Client: The target is the enamine deaminase RidA, from the Bacteroidota/Chlorobiota group.

Its sequence: MRIIQTENMLAPNGHYSQCIEHNGILYLSGQLPIDPQTKTIPRTISEQTILVLKNIASILHEAGSDKNNVLQGRIYIPSIKLWDEVNTVYSKFFGTHQPVRCIIPTNELHYGALIEIEVTAILKP

My starting minibinder, 89 residues long: SKKLKKLFAKLLKEARKAKTVEEVFDAMLKFAAEAEAAGFSSKEINAGLEVVFDLLDINGGEPYSELFSEKAAKKAMKTFEKALKKVNQ

Backbone model:
Amino acid sequence: MRIIQTENMLAPNGHYSQCIEHNGILYLSGQLPIDPQTKTIPRTISEQTILVLKNIASILHEAGSDKNNVLQGRIYIPSIKLWDEVNTVYSKFFGTHQPVRCIIPTNELHYGALIEIEVTAILKP
Amino acid sequence: SKKLKKLFAKLLKEARKAKTVEEVFDAMLKFAAEAEAAGFSSKEINAGLEVVFDLLDINGGEPYSELFSEKAAKKAMKTFEKALKKVNQ
């Protein structure tokens, strides 16, 4: 088991790891749409989804993976009404790669976020 | 409006140079942040983001230099100008 913490992303604010690798499988913690430089959350769902996916891509690259090696995505949104806008961004990010996926309507997310995404991936071959 | 169009033109130029969708996304976030700092509304900003999403369309095998070619950028700017008029009517 290897604990991965990238220098360019926010350190975990609580009792969790950013990423754990075990047997070539990467387990990423849920990512919020927080800019790691400014510590701010953009206003709109489209901007928040862009930023969450960018944060995930950064962690994957530092861990020796990429978006094409994502196995599963779990998408947490406080209202299912947000899904169409989320899906527009999500589909452009993954392109032809289609990870298994679950969409989970929730109550309020931390810091008033409109989206959180959790992925499981593998190391690049 | 002239300032917003300059910011959008900058976004299109950055997207043309991108090697990955993540680099296009970075340019989109820069556009949104700069436009918000300049006092433009979420509706105006979203109009620009939606034009870029349409250019990133699904048959994605095209390089970003083609998706955001000078010809495509001119069309995108016209589309953005139309969308801005509708938002601001």

What site does it cover?

Consultant: A mostly helical surface, where the target's nonpolar I50, L51, L53, V89 and F93 are bordered by charged R43, E47, K54 and K92. The binder meets it mainly with helices 2 and 3. All structures and binding outcomes here are computer predictions, not measurements.

Client: Each step builds on the incumbent, the best design so far. Is the binder worse after the replacement V21E?

Consultant: Yes, predicted binding is far worse. V21, in helix 2, rests against the target's F93. Glutamate instead forms a salt bridge with target K67, the binder shifts, and its E22 also leaves F93. The new charge pair apparently cannot repay the lost packing.

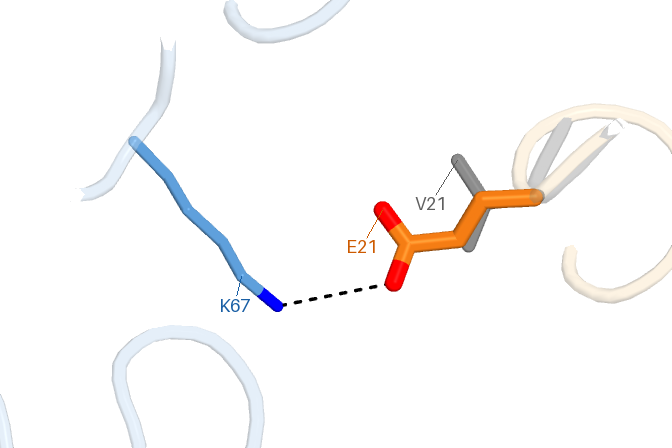
V21E near target K67, with the old binder laid onto the new pose, the old side chain gray, the new one orange and target residues blue. Here and below, any dashes link polar atoms that lie close in one sampled model; a bond that most other predictions lack is treated as absent in the text.

Client: Is the F25V variant tighter or looser than the incumbent?

Consultant: Far looser, as modelled. From helix 2, the F25 ring spans the target's I50, L53, V89 and F93. With valine, the binder has no reliable placement, probably because so short a side chain cannot fill that hydrophobic patch.

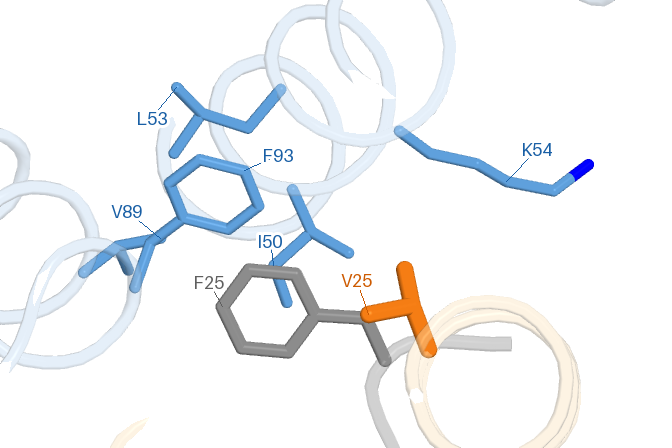
F25V among target I50, L53, V89 and F93.

Client: Is A32H harmful or helpful to the complex?

Consultant: Very harmful, by prediction. A32 in helix 2 sits against target E47, and the histidine variant finds no convincing fit. I infer that there is little room for a ring here.

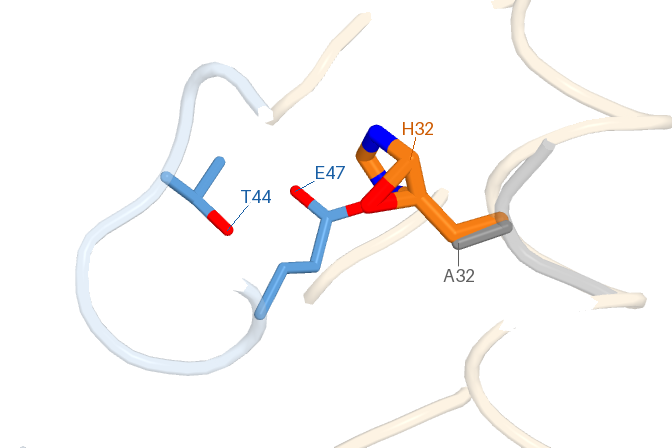
A32H beside target T44 and E47.

Client: Should L29S be avoided?

Consultant: Yes, computed binding drops sharply. L29, also in helix 2, lies across the target's E47, I50 and L51. Serine only grazes target I50 and K54, and seems too small and polar to cover that surface.

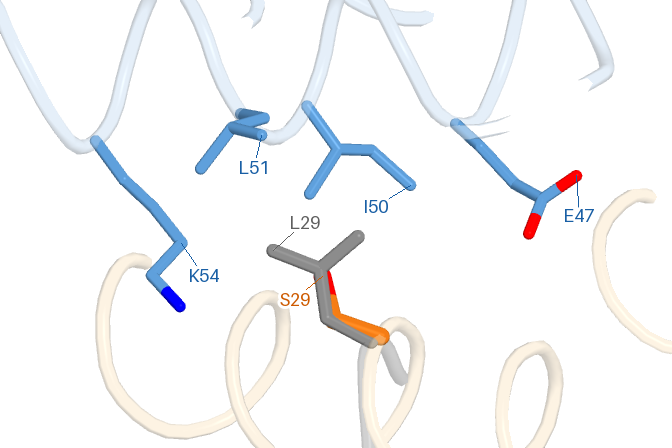
L29S with target E47, I50, L51 and K54.

Client: Would L29N be a step backward?

Consultant: Yes, predicted binding worsens greatly, and the binder's position becomes uncertain. Asparagine is closer to leucine in size, which suggests that the target's I50 and L51 need a nonpolar partner as well as bulk.

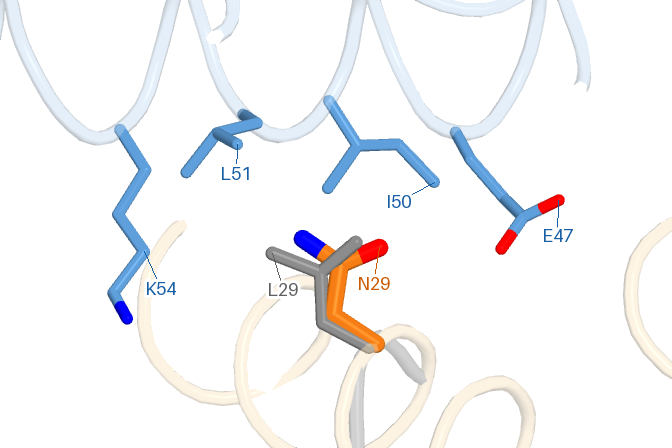
L29N laid onto the earlier pose, near target E47, I50, L51 and K54.

Client: Is the binder worse after E22W with S42D?

Consultant: Yes, it is expected to bind much worse. In the incumbent, E22 of helix 2 touches target A57 and F93, while S42 of helix 3 hydrogen-bonds to target R43. Tryptophan may crowd its site, but there is no dependable structure and I cannot separate the two replacements.

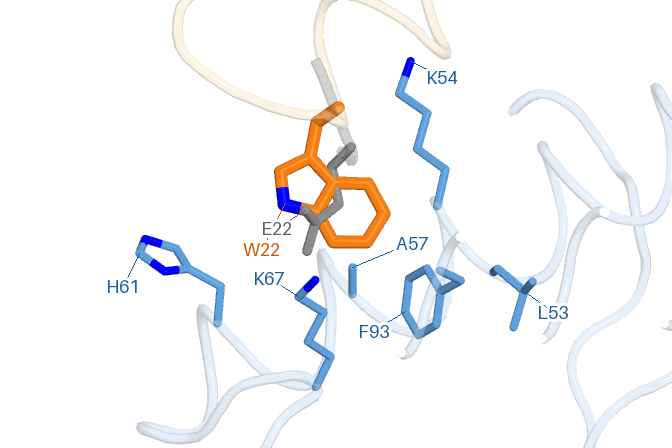
E22W near target K54, A57, K67 and F93.

Client: Does V21E with E36I give a tighter or looser binder?

Consultant: Much looser in the prediction, with no settled placement. E36, in helix 2, touches target R43 but lies near the like-charged E47. Isoleucine would remove that repulsion, yet it does not rescue a variant carrying V21E, which also fares badly alone.

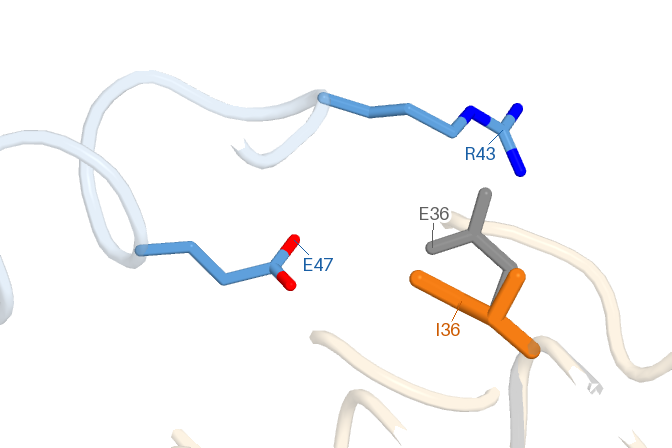
E36I laid onto the earlier pose, beside target R43 and E47.

Client: Does S42V help or harm the complex?

Consultant: It harms predicted binding. Serine's hydrogen bond to target R43 gives way to valine packing against target E85. The binder shifts, drawing its V21 and E22 off target F93 and its F25 off target V89. Those losses probably outweigh the contacts it gains.

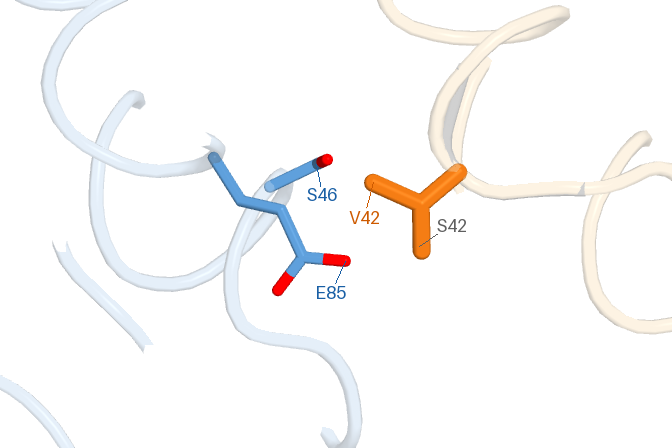
S42V near target S46 and E85, with the old binder laid onto the new pose.

Client: Should I avoid F53L?

Consultant: No, it boosts predicted binding and joins the incumbent. The binder's F53, in helix 3, contacts target I50, T88 and V89. Leucine gives up I50, keeps the others and adds a backbone hydrogen bond with target K92. A smaller hydrophobic side chain may let the helix settle closer.

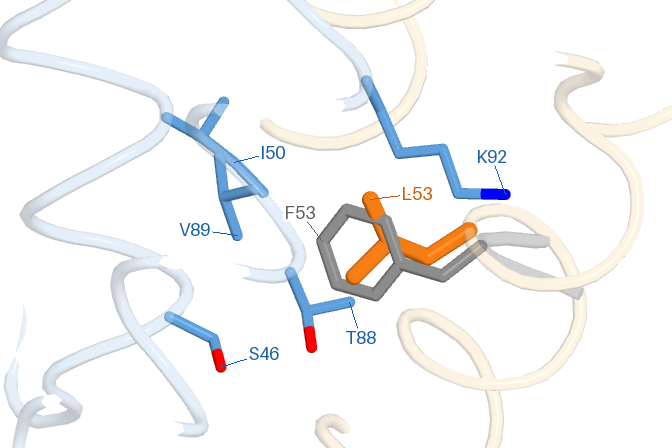
F53L with target I50, T88, V89 and K92.

Client: Would adding L29M and L56T set that design back?

Consultant: Yes, modelled binding worsens. At binder position 29, methionine keeps target I50 but trades L51 for E47. In the loop after helix 3, threonine retains L56's backbone hydrogen bond with target K92 but loses its packing there. Binder D26 also stops packing against target K54. Either replacement could be responsible.

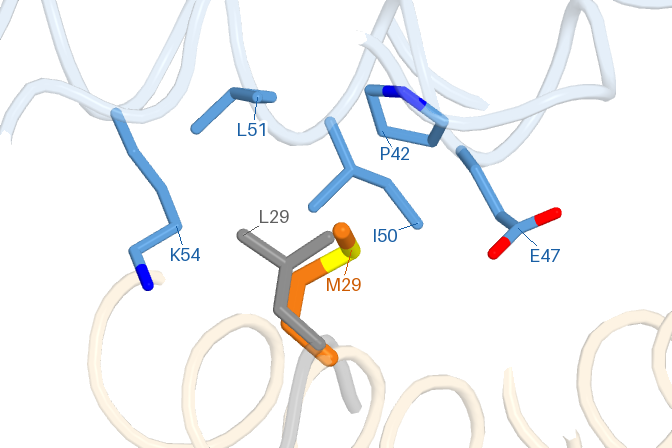
L29M near target E47, I50, L51 and K54.

Client: Is binding worse after S42D with I58K?

Consultant: Yes, far worse by prediction. Binder S42 now only brushes target R43 and T44, and aspartate gains a salt bridge with R43. However, the binder's loop residue I58 lies against target K92 and G95, with a backbone hydrogen bond to T96, and lysine holds none of this. Binder L53 and L56 lose their hydrogen bonds with K92 too. I suspect the loosened loop, though neither replacement is tested alone.

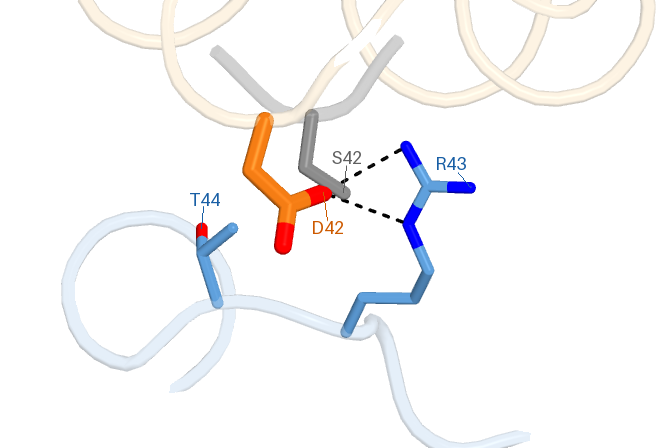
S42D beside target R43 and T44.

Client: Is the variant with S42F and F68Y tighter or looser?

Consultant: Looser, as computed. Phenylalanine makes fuller contact with target R43 and T44 than serine does, but binder E36 loses its packing against R43 and binder N46 its hydrogen bond to T44. The ring may be displacing its neighbours. Position 68, in helix 4, makes no lasting target contact either way, so contacts cannot tell us its role.

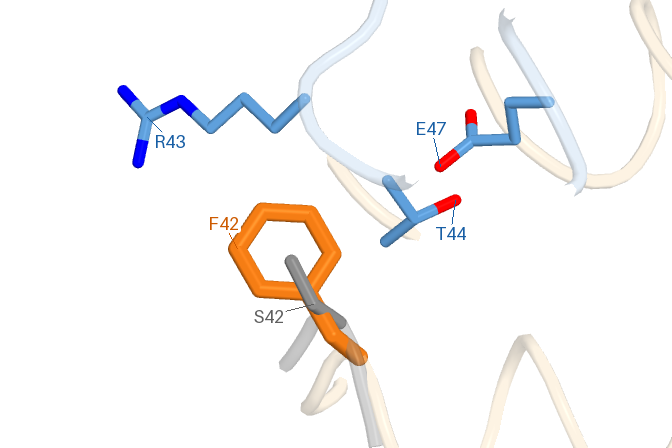
S42F with target R43, T44 and E47.

Client: Is N46Q harmful or helpful?

Consultant: Harmful to predicted binding. N46, in helix 3, hydrogen-bonds to target T44. The longer glutamine still touches T44 but bonds to target S46 instead, while binder E22 and F25 lose target A57 and L53 respectively. The extra reach may nudge helix 2 out of place.

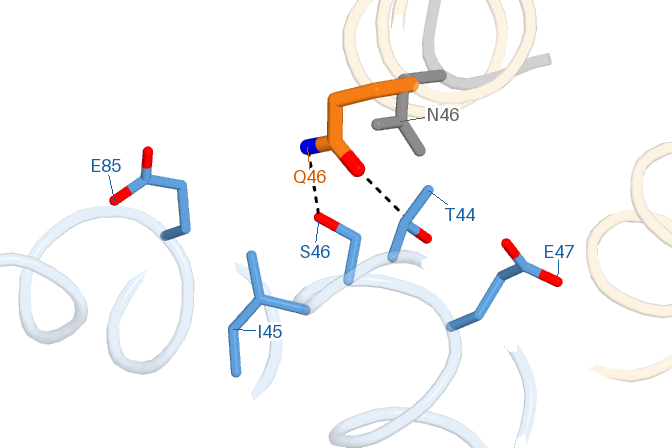
N46Q near target T44, S46, E47 and E85.

Client: Should L29F with S42W be avoided?

Consultant: Yes, expected binding falls steeply, and no trustworthy arrangement emerges. Binder L29 fits against target I50 and L51, while S42 skims target R43 and T44. Large rings may overfill these spaces, but their separate effects are unknown.

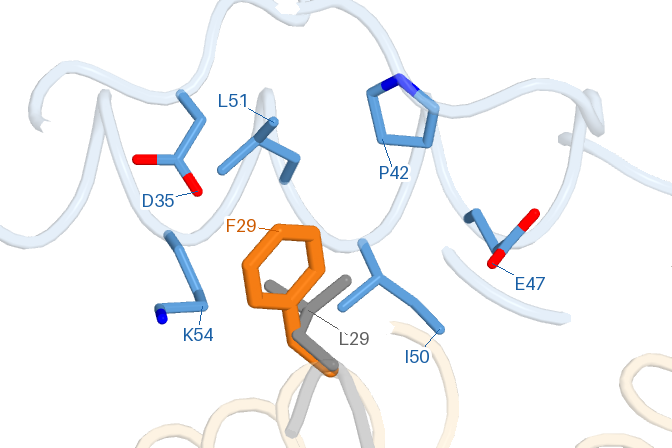
L29F among target E47, I50, L51 and K54.

Client: Would E36R with N46D be a step backward?

Consultant: No, it is a predicted step forward, and both join F53L in the incumbent. Binder E36 has a salt bridge with target R43 but sits near the negative E47. Arginine reverses this, pairing with E47 while lying near the positive R43. Binder D46 keeps the hydrogen bond to target T44 despite the nearby acids E47 and E85, and binder L53 gains packing against target K92. Pairing with E47 may be the better bargain, but the credit belongs to the two replacements together.

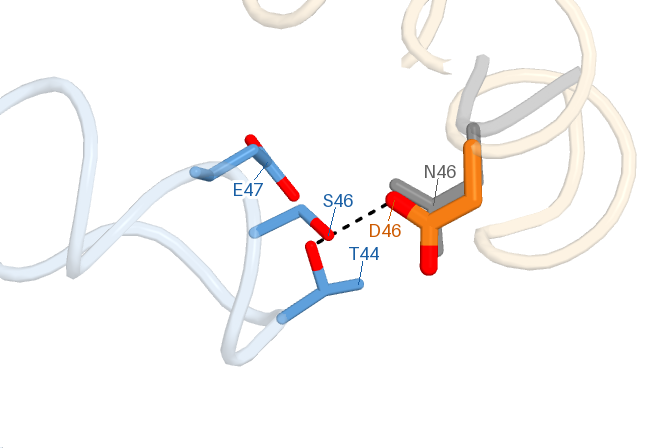
N46D beside target T44, S46 and E47.

Client: Is that binder worse after F25V with R36K?

Consultant: Yes, modelled binding is much worse, with no clear docking position. Valine removes the ring that covers target I50, L53, V89 and F93, and lysine replaces the arginine paired with target E47. F25V is damaging alone in the starting design, so it could account for this.

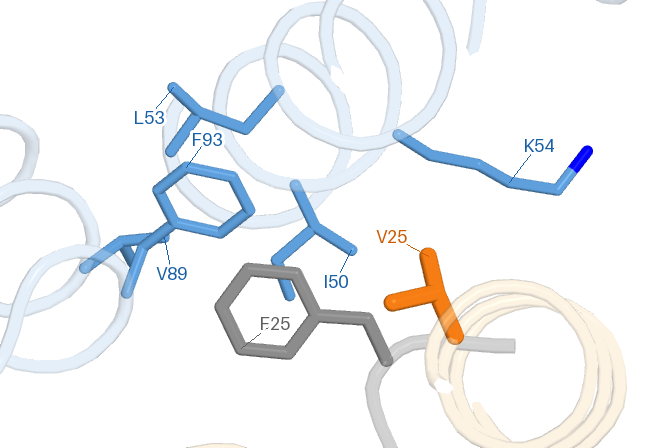
F25V with target I50, L53, V89 and F93.

Client: Does L29F with R36G bind more tightly or more loosely?

Consultant: More loosely, by prediction. Phenylalanine keeps leucine's contacts with target L51 and K54 and reaches D35, but leaves E47 and I50. Glycine has no side chain to maintain the salt bridge with target E47. Both losses plausibly contribute.

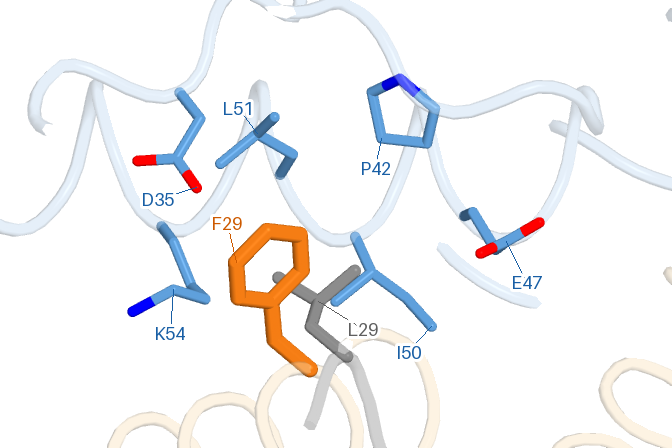
L29F near target D35, I50, L51 and K54.

Client: Is R36K with L53M helpful or harmful?

Consultant: Very harmful to computed binding. Lysine keeps the positive charge but has no stable hold on the target, so the bridge to E47 disappears. At binder position 53, methionine retains target V89 and K92 while exchanging T88 for I50. Arginine's reach and broad charged tip may matter, though methionine could share the blame.

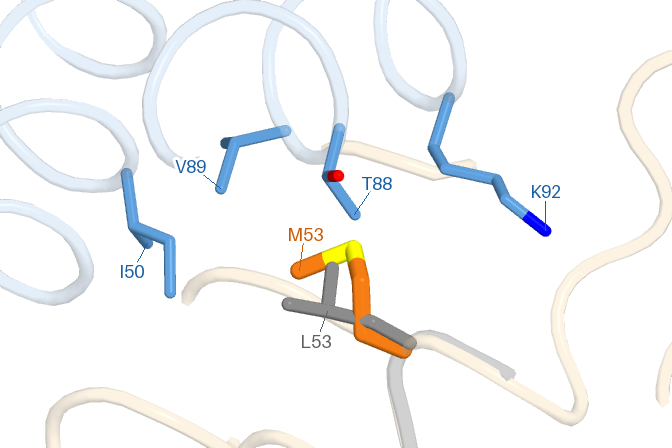
L53M among target I50, T88, V89 and K92.

Client: Which design ranks best overall?

Consultant: The one carrying E36R, N46D and F53L. It is predicted to bind far better than the start, with a confidently modelled interface.

Its sequence: SKKLKKLFAKLLKEARKAKTVEEVFDAMLKFAAEARAAGFSSKEIDAGLEVVLDLLDINGGEPYSELFSEKAAKKAMKTFEKALKKVNQ

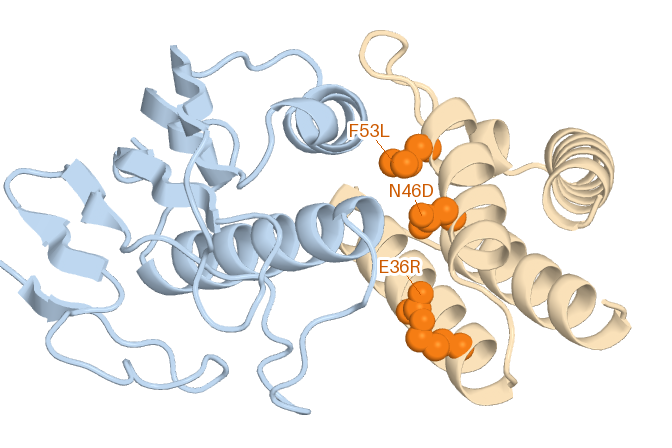
The whole final complex, with the target pale blue, the binder pale orange and the E36R, N46D and F53L side chains as orange spheres.

Client: What does this target want from a binder?

Consultant: The predictions favor a hydrophobic face on helix 2: valine at 21 against target F93, a large ring at 25 over target I50, L53, V89 and F93, leucine at 29 against target I50 and L51, and a small residue at 32. Alongside, binder D26 pairs with target K54. In helix 3 they prefer leucine to phenylalanine at 53, followed by nonpolar loop residues at 56 and 58 around target K92. At the polar edge, they favor arginine at 36 together with aspartate at 46, facing target E47 and T44 respectively, and keeping serine at 42.

They argue against glutamate at binder position 21, a shortened side chain at 25, polar residues at 29, bulk at 32 and glutamine at 46. Be wary, too, of a new salt bridge that comes at the cost of hydrophobic packing.